# Fitting a nanobody to a ketosteroid isomerase-like protein

Let us begin with a phenylalanine. It sat on a strand of our target, a ketosteroid isomerase-like protein from Actinomycetes, where its ring met both CDR1 and CDR2 of a nanobody. The remaining binding loop, CDR3, reached across to a helix and nearby loops.

Here is the target: MSAEVLDLVTRWAAAEQANDAQALDALLADGFVGVGPLGFVLTREQWLVRFDNGLVNNAFVVEEPQVHEHGAAAVVVGVDAQQTTFGGRDNSGRFRLTLSAVRQETAWKIASIHLGPLQQLAG

And here is the starting nanobody: QLQLVESGGGLVQAGGSMRLSCAASGTISFYFIGWHRQAPGKQRELVAKIVGGSTDYDDSVKGRFTISRDNTKNTVYLQMNSLKVEDTAVYYCAAYGLTSGEPGYWGQGTQVTVSS

Predicted starting complex, target first:
């Protein structure tokens, strides 16, 4: 399990909790692609602008991250637990997180984030 | 904060057509936009949504309603064809954040009345 990749995830969660687009900008690869909980595919710019457009995280935690390394790439699977409002309305939730990271020279960067539903059997 | 203003509603005969507009005060490509409606005595329901180039429709309006957007005018449209009396409702435009699951911004609504 890569300590550097876990550190990247920790810094990502902290940037999200702080609503800090500048800190996020430093963590995302140039070709970053995001997928939100409703399945919308987001550009790097769209991901970074979310806080300016009314998204506020009050808590943002990655639970039980599991790192799967593949050379200069890694996949992290876990749970994103967040307390969030959008436009002042509650948008809190727990989501299946898949995060892809790539090593660029001396640093790992986030290449993709996918937030999906947590599997619930028969409701 | 984002403001949404619906227009284009009114009275129309069954079988007719009508286009609703939702003008936004900000860049709509940074939001998911949906049209909802609320018939008298019923709960508000999502009827059409658009994100980027992807559209989706409630089964009750498929083939009759078309959602579209013009990013240069920050406007989303709902073209309603083959209107039925049961389409009578107040129609609302709503904006979702790109990583959020519930609308954060709503318009004031525009009445659509379909007469037989």
């Amino acid at each position: 399990m890569s300590a550097e990749v876990l550190d990247l995830v920790t810094r990502w969660a902290a940037a999200e909790q702080a609503n800090d687009a500048q800190a996020l900008d430093a963590l995302l690869a140039d070709g970053f692609v995001g997928v939100g909980p409703l399945g919308f595919v987001l550009t790097r710019e769209q991901w970074l602008v979310r806080f300016d457009n009314g998204l506020v995280n009050n808590a943002f935690v990655v639970e039980e991250p599991q790192v799967h390394e593949h050379g200069a790439a890694a996949v992290v699977v876990g749970v994103d637990a967040q307390q969030t409002t959008f436009g002042g309305r509650d948008n809190s939730g727990r989501f299946r997180l898949t995060l892809s990271a790539v090593r660029q020279e001396t640093a790992w960067k986030i290449a993709s984030i996918h937030l999906g539903p947590l599997q619930q059997l028969a409701g | 904060q984002l403001q949404l203003v619906e227009s284009g509603g009114g009275l129309v005969q069954a079988g007719g057509s009508m286009r609703l507009s939702c003008a936004a005060s900000g860049t709509i490509s940074f939001y998911f936009i949906g049209w909802h409606r609320q018939a008298p005595g019923k709960q508000r329901e999502l009827v059409a949504k658009i994100v980027g180039g992807s559209t989706d429709y409630d089964d009750s309006v498929k083939g009759r309603f078309t959602i579209s957007r013009d990013n240069t005018k920050n406007t989303v449209y709902l073209q309603m064809n083959s209107l039925k009396v049961e389409d009578t409702a107040v129609y609302y435009c709503a904006a979702y954040g790109l990583t959020s699951g519930e609308p954060g911004y709503w318009g004031q609504g525009t009445q659509v009345t379909v007469s037989s």

All the structures and binding outcomes here were computed predictions, with nothing measured. Residues are numbered sequentially along each chain, rather than by an antibody scheme. Each mutant was made from the best binder so far, which I will call the baseline.

## 1. G104E

We start in CDR3 with G104E, at a glycine that only grazed the target's F86, G87 and R89. The binder bearing G104E was predicted to stick far worse than the baseline, and the glycine stayed. No reliable pose emerged, so I can only infer that glutamate lacked room, or that the loop needed glycine's backbone freedom.

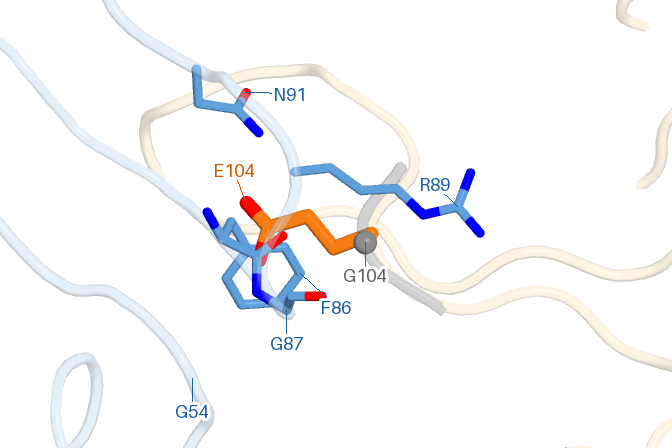
G104E laid onto the earlier design's pose, with the old residue gray, the new one orange, and target residues including F86, G87 and R89 blue. Each close-up shows one of several predicted models, with close polar atoms joined by dashes; only those that persist from model to model count as bonds in the text.

## 2. F30R

F30R replaced a CDR1 ring that lay against the target's V49 and N53. The modelled affinity about equalled the baseline's, and the change was not kept. Arginine gave up V49 but packed against N53 and hydrogen-bonded to it through backbone and side chain. Contacts elsewhere came and went, so gains and losses may have cancelled.

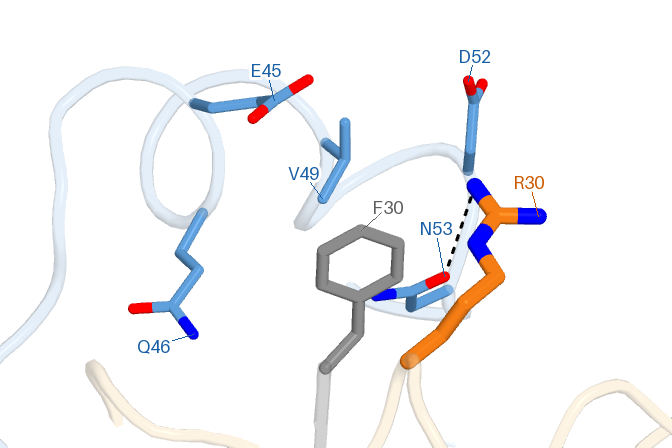
F30R near target residues Q46, V49, D52 and N53.

## 3. E102I

E102I altered a CDR3 glutamate whose backbone hydrogen-bonded to the target's N91. With E102I in place, the binder appeared to match the baseline in the prediction, and glutamate remained. Isoleucine made the same bond, which needed no particular side chain.

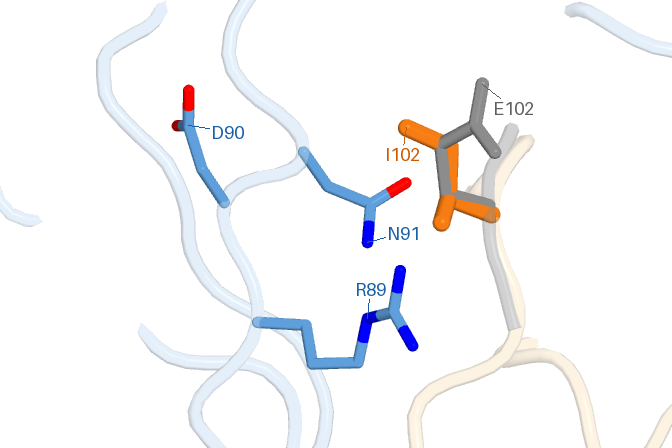
E102I beside target residues R89, D90 and N91.

## 4. Y31W and V51A

Y31W enlarged a CDR1 ring that touched the target's N53 and F86, while V51A trimmed a CDR2 valine resting on F40, our opening phenylalanine. This mutant was predicted to stick worse than the baseline, and both changes were dropped.

Tryptophan moved to the target's Q46, alanine hardly reached F40, and CDR3 lost its backbone bonds to N91. Either change could have been responsible.

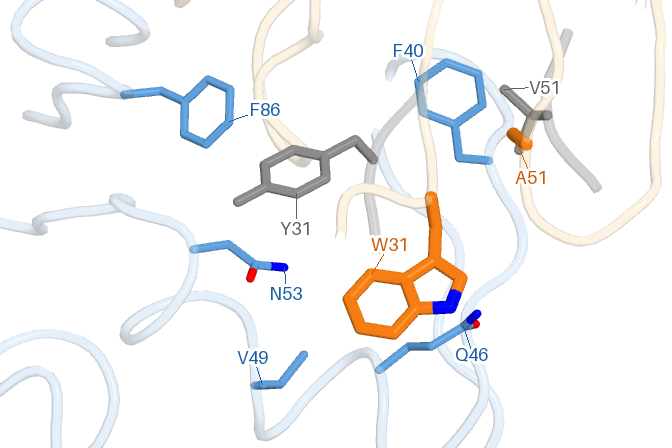
Y31W and V51A with target residues F40, Q46, N53 and F86.

## 5. T99F and G104A

Next came T99F with G104A, both in CDR3. The threonine had packed against the target's helical W47 and R50, hydrogen-bonding to the latter, while the glycine had skimmed F86, G87 and R89. The pair's computed affinity trailed the baseline's by a wide margin, and neither was kept.

The binder could not be placed with confidence. Phenylalanine lacks threonine's hydroxyl and may have crowded the helix, but alanine might also have strained the loop.

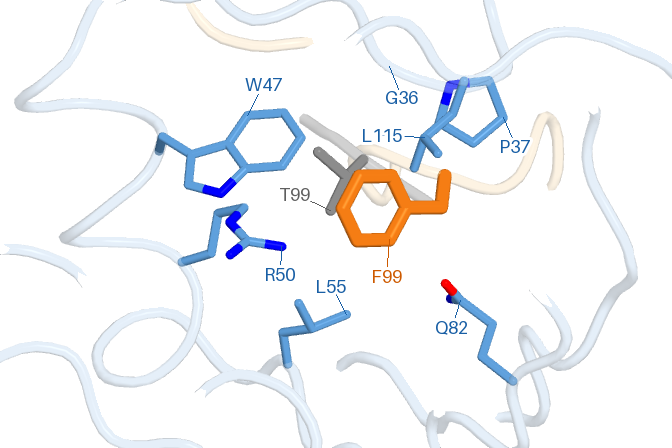
T99F laid onto the earlier design's pose, near target residues P37, W47, R50 and L55.

## 6. G97I and T99L

G97I replaced a CDR3 glycine that brushed the target's F86, and T99L replaced that same threonine at W47 and R50. With both in place, the modelled binder fell far short of the baseline, which stood.

Again there was no trustworthy pose. Added bulk or the missing hydroxyl could explain it, though neither threonine change had been tested alone.

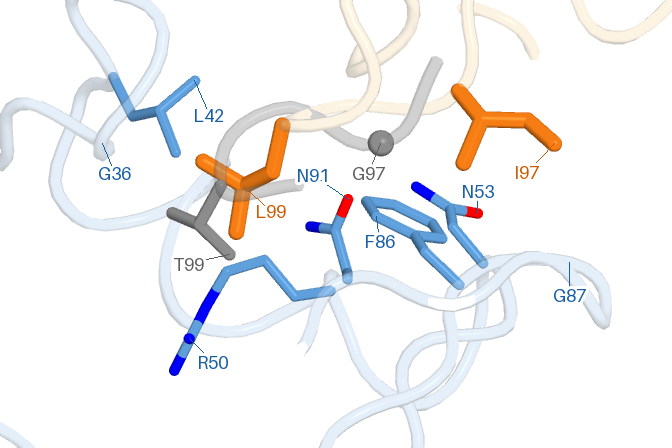
G97I and T99L among target residues L42, R50, N53 and F86.

## 7. F30N and E102Q

This mutant combined F30N, at the ring touching the target's V49 and N53, with E102Q, at the glutamate backbone-bonded to N91. The binder bearing them was predicted to stick better and became the baseline.

The binder's N30 made a backbone hydrogen bond to N53, while Q102 kept its bond to N91 and also packed against it. Neutral amides may have suited these polar loop residues, but this pair alone could not assign the credit.

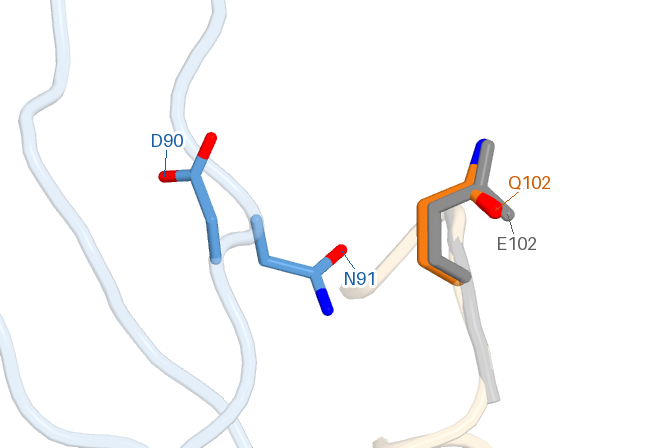
E102Q beside target residues D90 and N91.

## 8. Y105T

Y105T shortened a CDR3 tyrosine that lay on the target's F86 and G87 and hydrogen-bonded to the backbone of N53. The predicted affinity trailed the baseline's, so tyrosine stayed.

Threonine merely grazed the target's R89, and the binder's G101 lost its bond to N91. Probably the small side chain could not span the gap that the ring had filled.

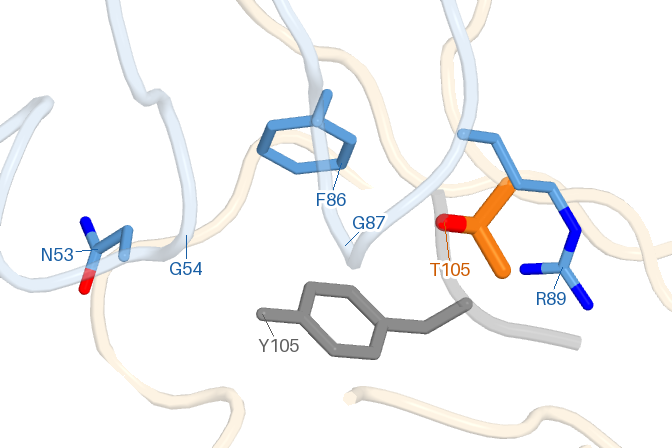
Y105T with target residues N53, F86, G87 and R89.

## 9. G101L

G101L added a side chain to a CDR3 glycine that had met the target through a backbone bond to N91. With leucine in place, the binder appeared to outbind the baseline in the prediction, and the change was carried forward.

The bond survived, and leucine reached the target's P37, L38 and F95. Covering that nonpolar patch was the likely source of the gain.

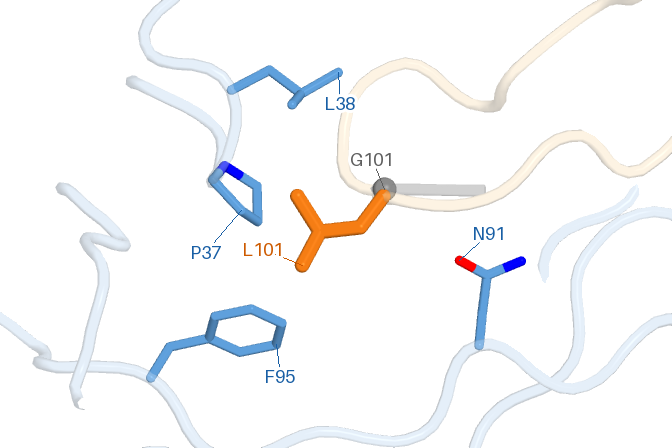
G101L among target residues P37, L38, N91 and F95.

## 10. Y105F

Y105F removed only the hydroxyl from the tyrosine that bonded to the target's N53 and rested on F86 and G87. This binder was expected to stick about as well as the baseline, which stayed unchanged.

Phenylalanine lost the hydrogen bond but preserved the packing. Set beside the threonine mutant, this suggested that the ring mattered more than its hydroxyl.

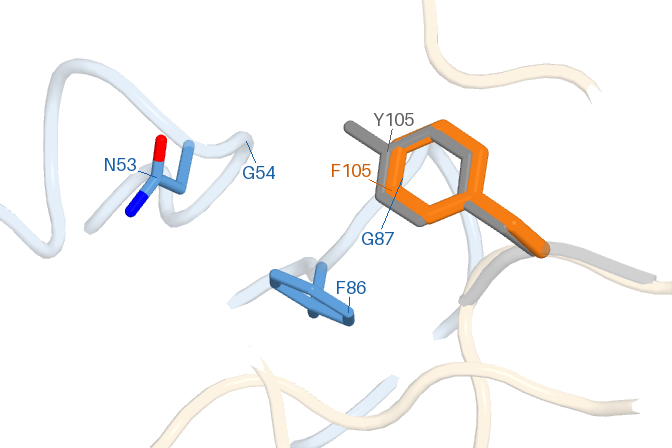
Y105F with target residues N53, F86 and G87.

## 11. F32I

Back in CDR1, F32I replaced a ring touching the target's L38 and F40. The computed affinity exceeded the baseline's, and isoleucine was kept.

It touched only F40, but the binder's K49 and Y96 now reached L38, and its N30 settled against the target's N53. The smaller side chain may have let its neighbours approach more closely.

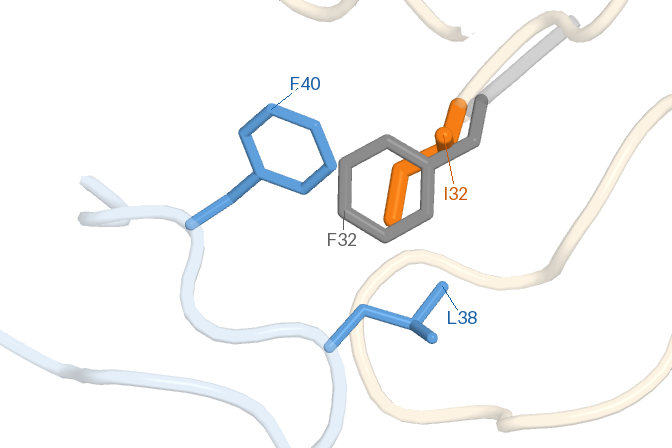
F32I beside target residues L38 and F40.

## 12. Y31W

Y31W now came alone, at the tyrosine against the target's N53 and F86. With tryptophan in place, the modelled binder underperformed the baseline, and tyrosine remained.

This time the larger ring kept both partners, although the binder's N30 no longer packed against N53. Crowding was possible, but the contacts did not clearly explain the loss.

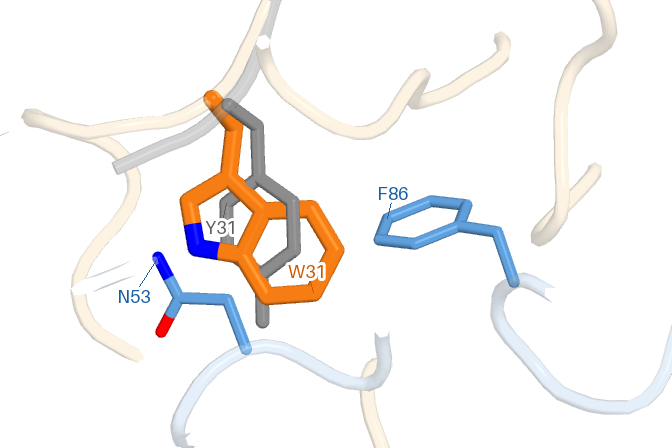
Y31W with target residues N53 and F86.

## 13. D56F

D56F altered a CDR2 aspartate at the very edge of the target's F40. The binder bearing it was predicted to stick about as well as the baseline, and aspartate stayed. The new ring found no lasting partner, and a hydrophobic group presumably offered little with nothing to cover.

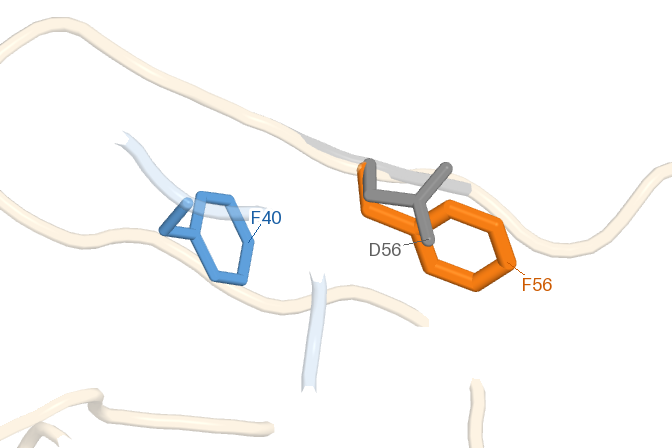
D56F and target residue F40.

## 14. K49R

K49R changed the binder's CDR2 lysine, which by now lay on the target's L38 and F40. The predicted affinity surpassed the baseline's, and arginine was carried forward.

It touched the same residues, while the binder's N30 lost its packing on N53, so the contacts offered no clear explanation. Perhaps arginine's flat guanidinium group lay better against that surface.

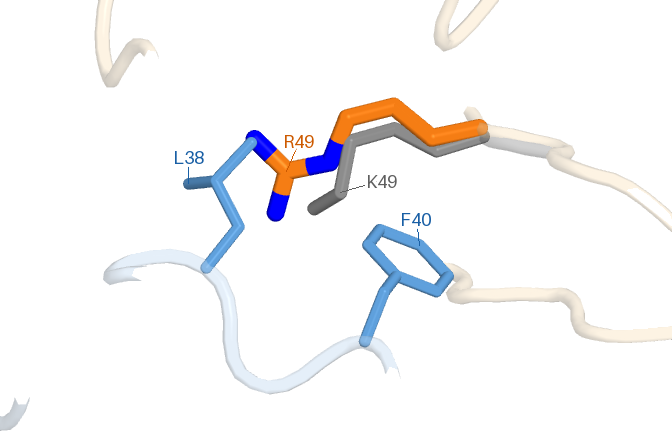
K49R beside target residues L38 and F40.

## 15. L98F

L98F enlarged a CDR3 leucine nestled against the target's L42, Q46 and R50. With it in place, the binder appeared to match the baseline in the computation, and leucine stayed. Phenylalanine held those partners and added the target's V49, suggesting that leucine already supplied the useful packing.

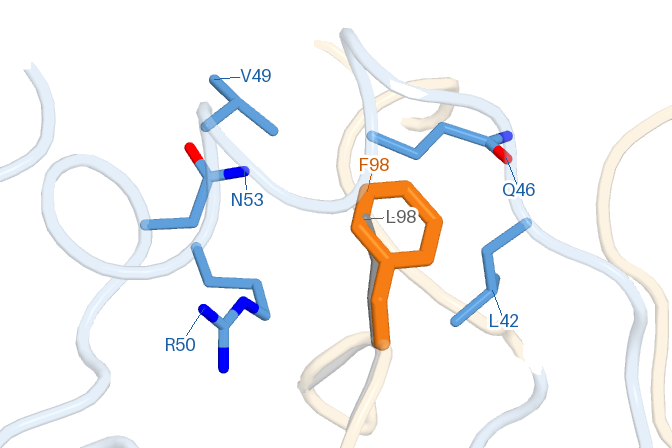
L98F among target residues L42, Q46, V49 and R50.

## 16. G97F

G97F put a ring on the CDR3 glycine that scarcely reached the target's F86. This binder was predicted to stick worse than the baseline, and glycine was retained.

The ring packed against the target's R50, N53, L55 and F86, but the binder's L101 lost its backbone bond to N91. The extra packing may have come at the price of displacing the loop.

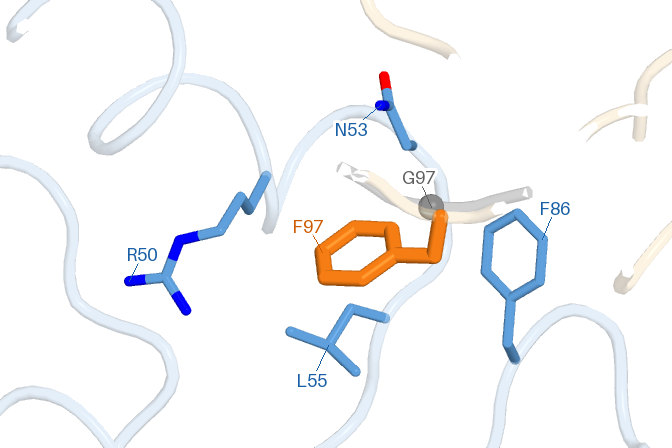
G97F among target residues R50, N53, L55 and F86.

## 17. Q102W

Q102W replaced the glutamine whose backbone bonded to the target's N91. The modelled affinity roughly equalled the baseline's, so glutamine remained. Tryptophan kept the bond and leaned on N91, apparently for little benefit.

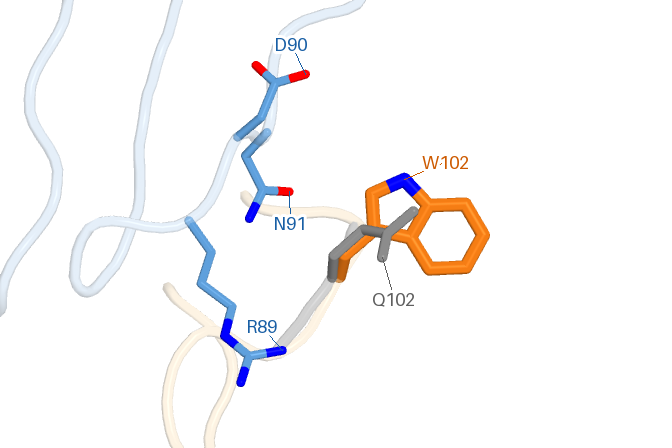
Q102W beside target residues R89, D90 and N91.

## 18. Q102E

Q102E restored the starting glutamate at the same backbone link to the target's N91. With it in place, the binder was predicted to match the baseline, which was kept.

The bond persisted once more. This indifference suggested that F30N had supplied the gain in the seventh mutant, although the surrounding design had since changed.

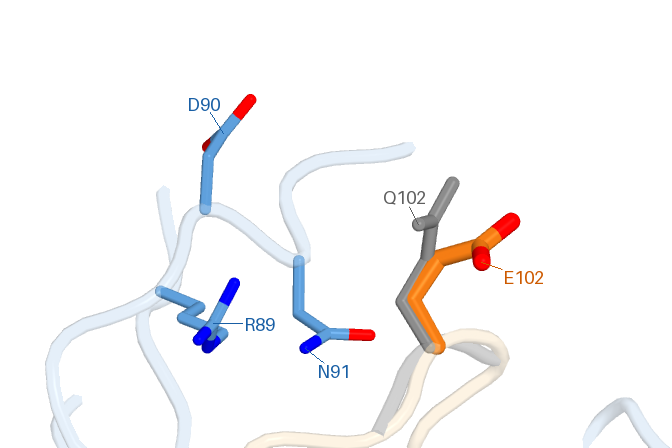
Q102E beside target residues R89, D90 and N91.

## What the target wanted

The best design of the series carried F30N, F32I, K49R, G101L and E102Q. It was predicted to bind far better than the start, with a confidently modelled interface.

Here is its sequence: QLQLVESGGGLVQAGGSMRLSCAASGTISNYIIGWHRQAPGKQRELVARIVGGSTDYDDSVKGRFTISRDNTKNTVYLQMNSLKVEDTAVYYCAAYGLTSLQPGYWGQGTQVTVSS

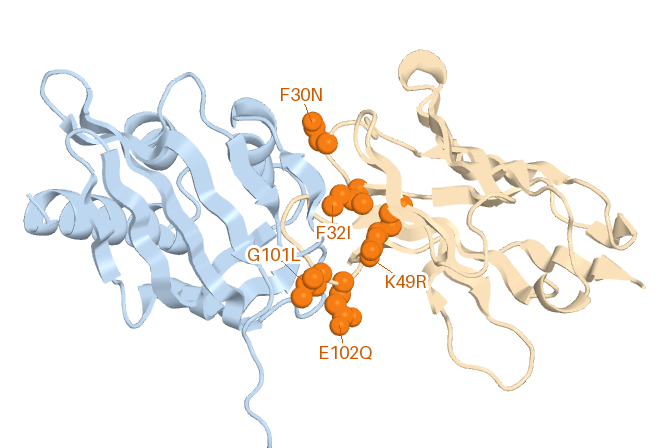
The whole final complex, with the target pale blue, the binder pale orange, and side chains that differ from the start as orange spheres.

So let us return to the target's F40. Around it and L38, the predictions favored compact hydrophobic side chains at binder positions 32 and 51, with arginine at 49 and Y96 alongside. They also favored leucine at 101, covering the target's P37, L38 and F95, while the backbone at 101 and 102 bonded to N91.

At the target's F86, the predictions favored an aromatic ring at binder position 105 and tyrosine over tryptophan at 31. Beside N53, asparagine was probably preferred at 30. Against the helix, binder position 98 accepted leucine or phenylalanine, and T99 supplied a hydrogen bond to the target's R50. The side chains tried at 56 and 102 made little difference.

Finally, the predictions argued against shrinking binder position 105 to threonine, or replacing the glycines at 97 and 104 with large side chains. They also favored leaving V51 and T99 alone, though that evidence came only from paired changes.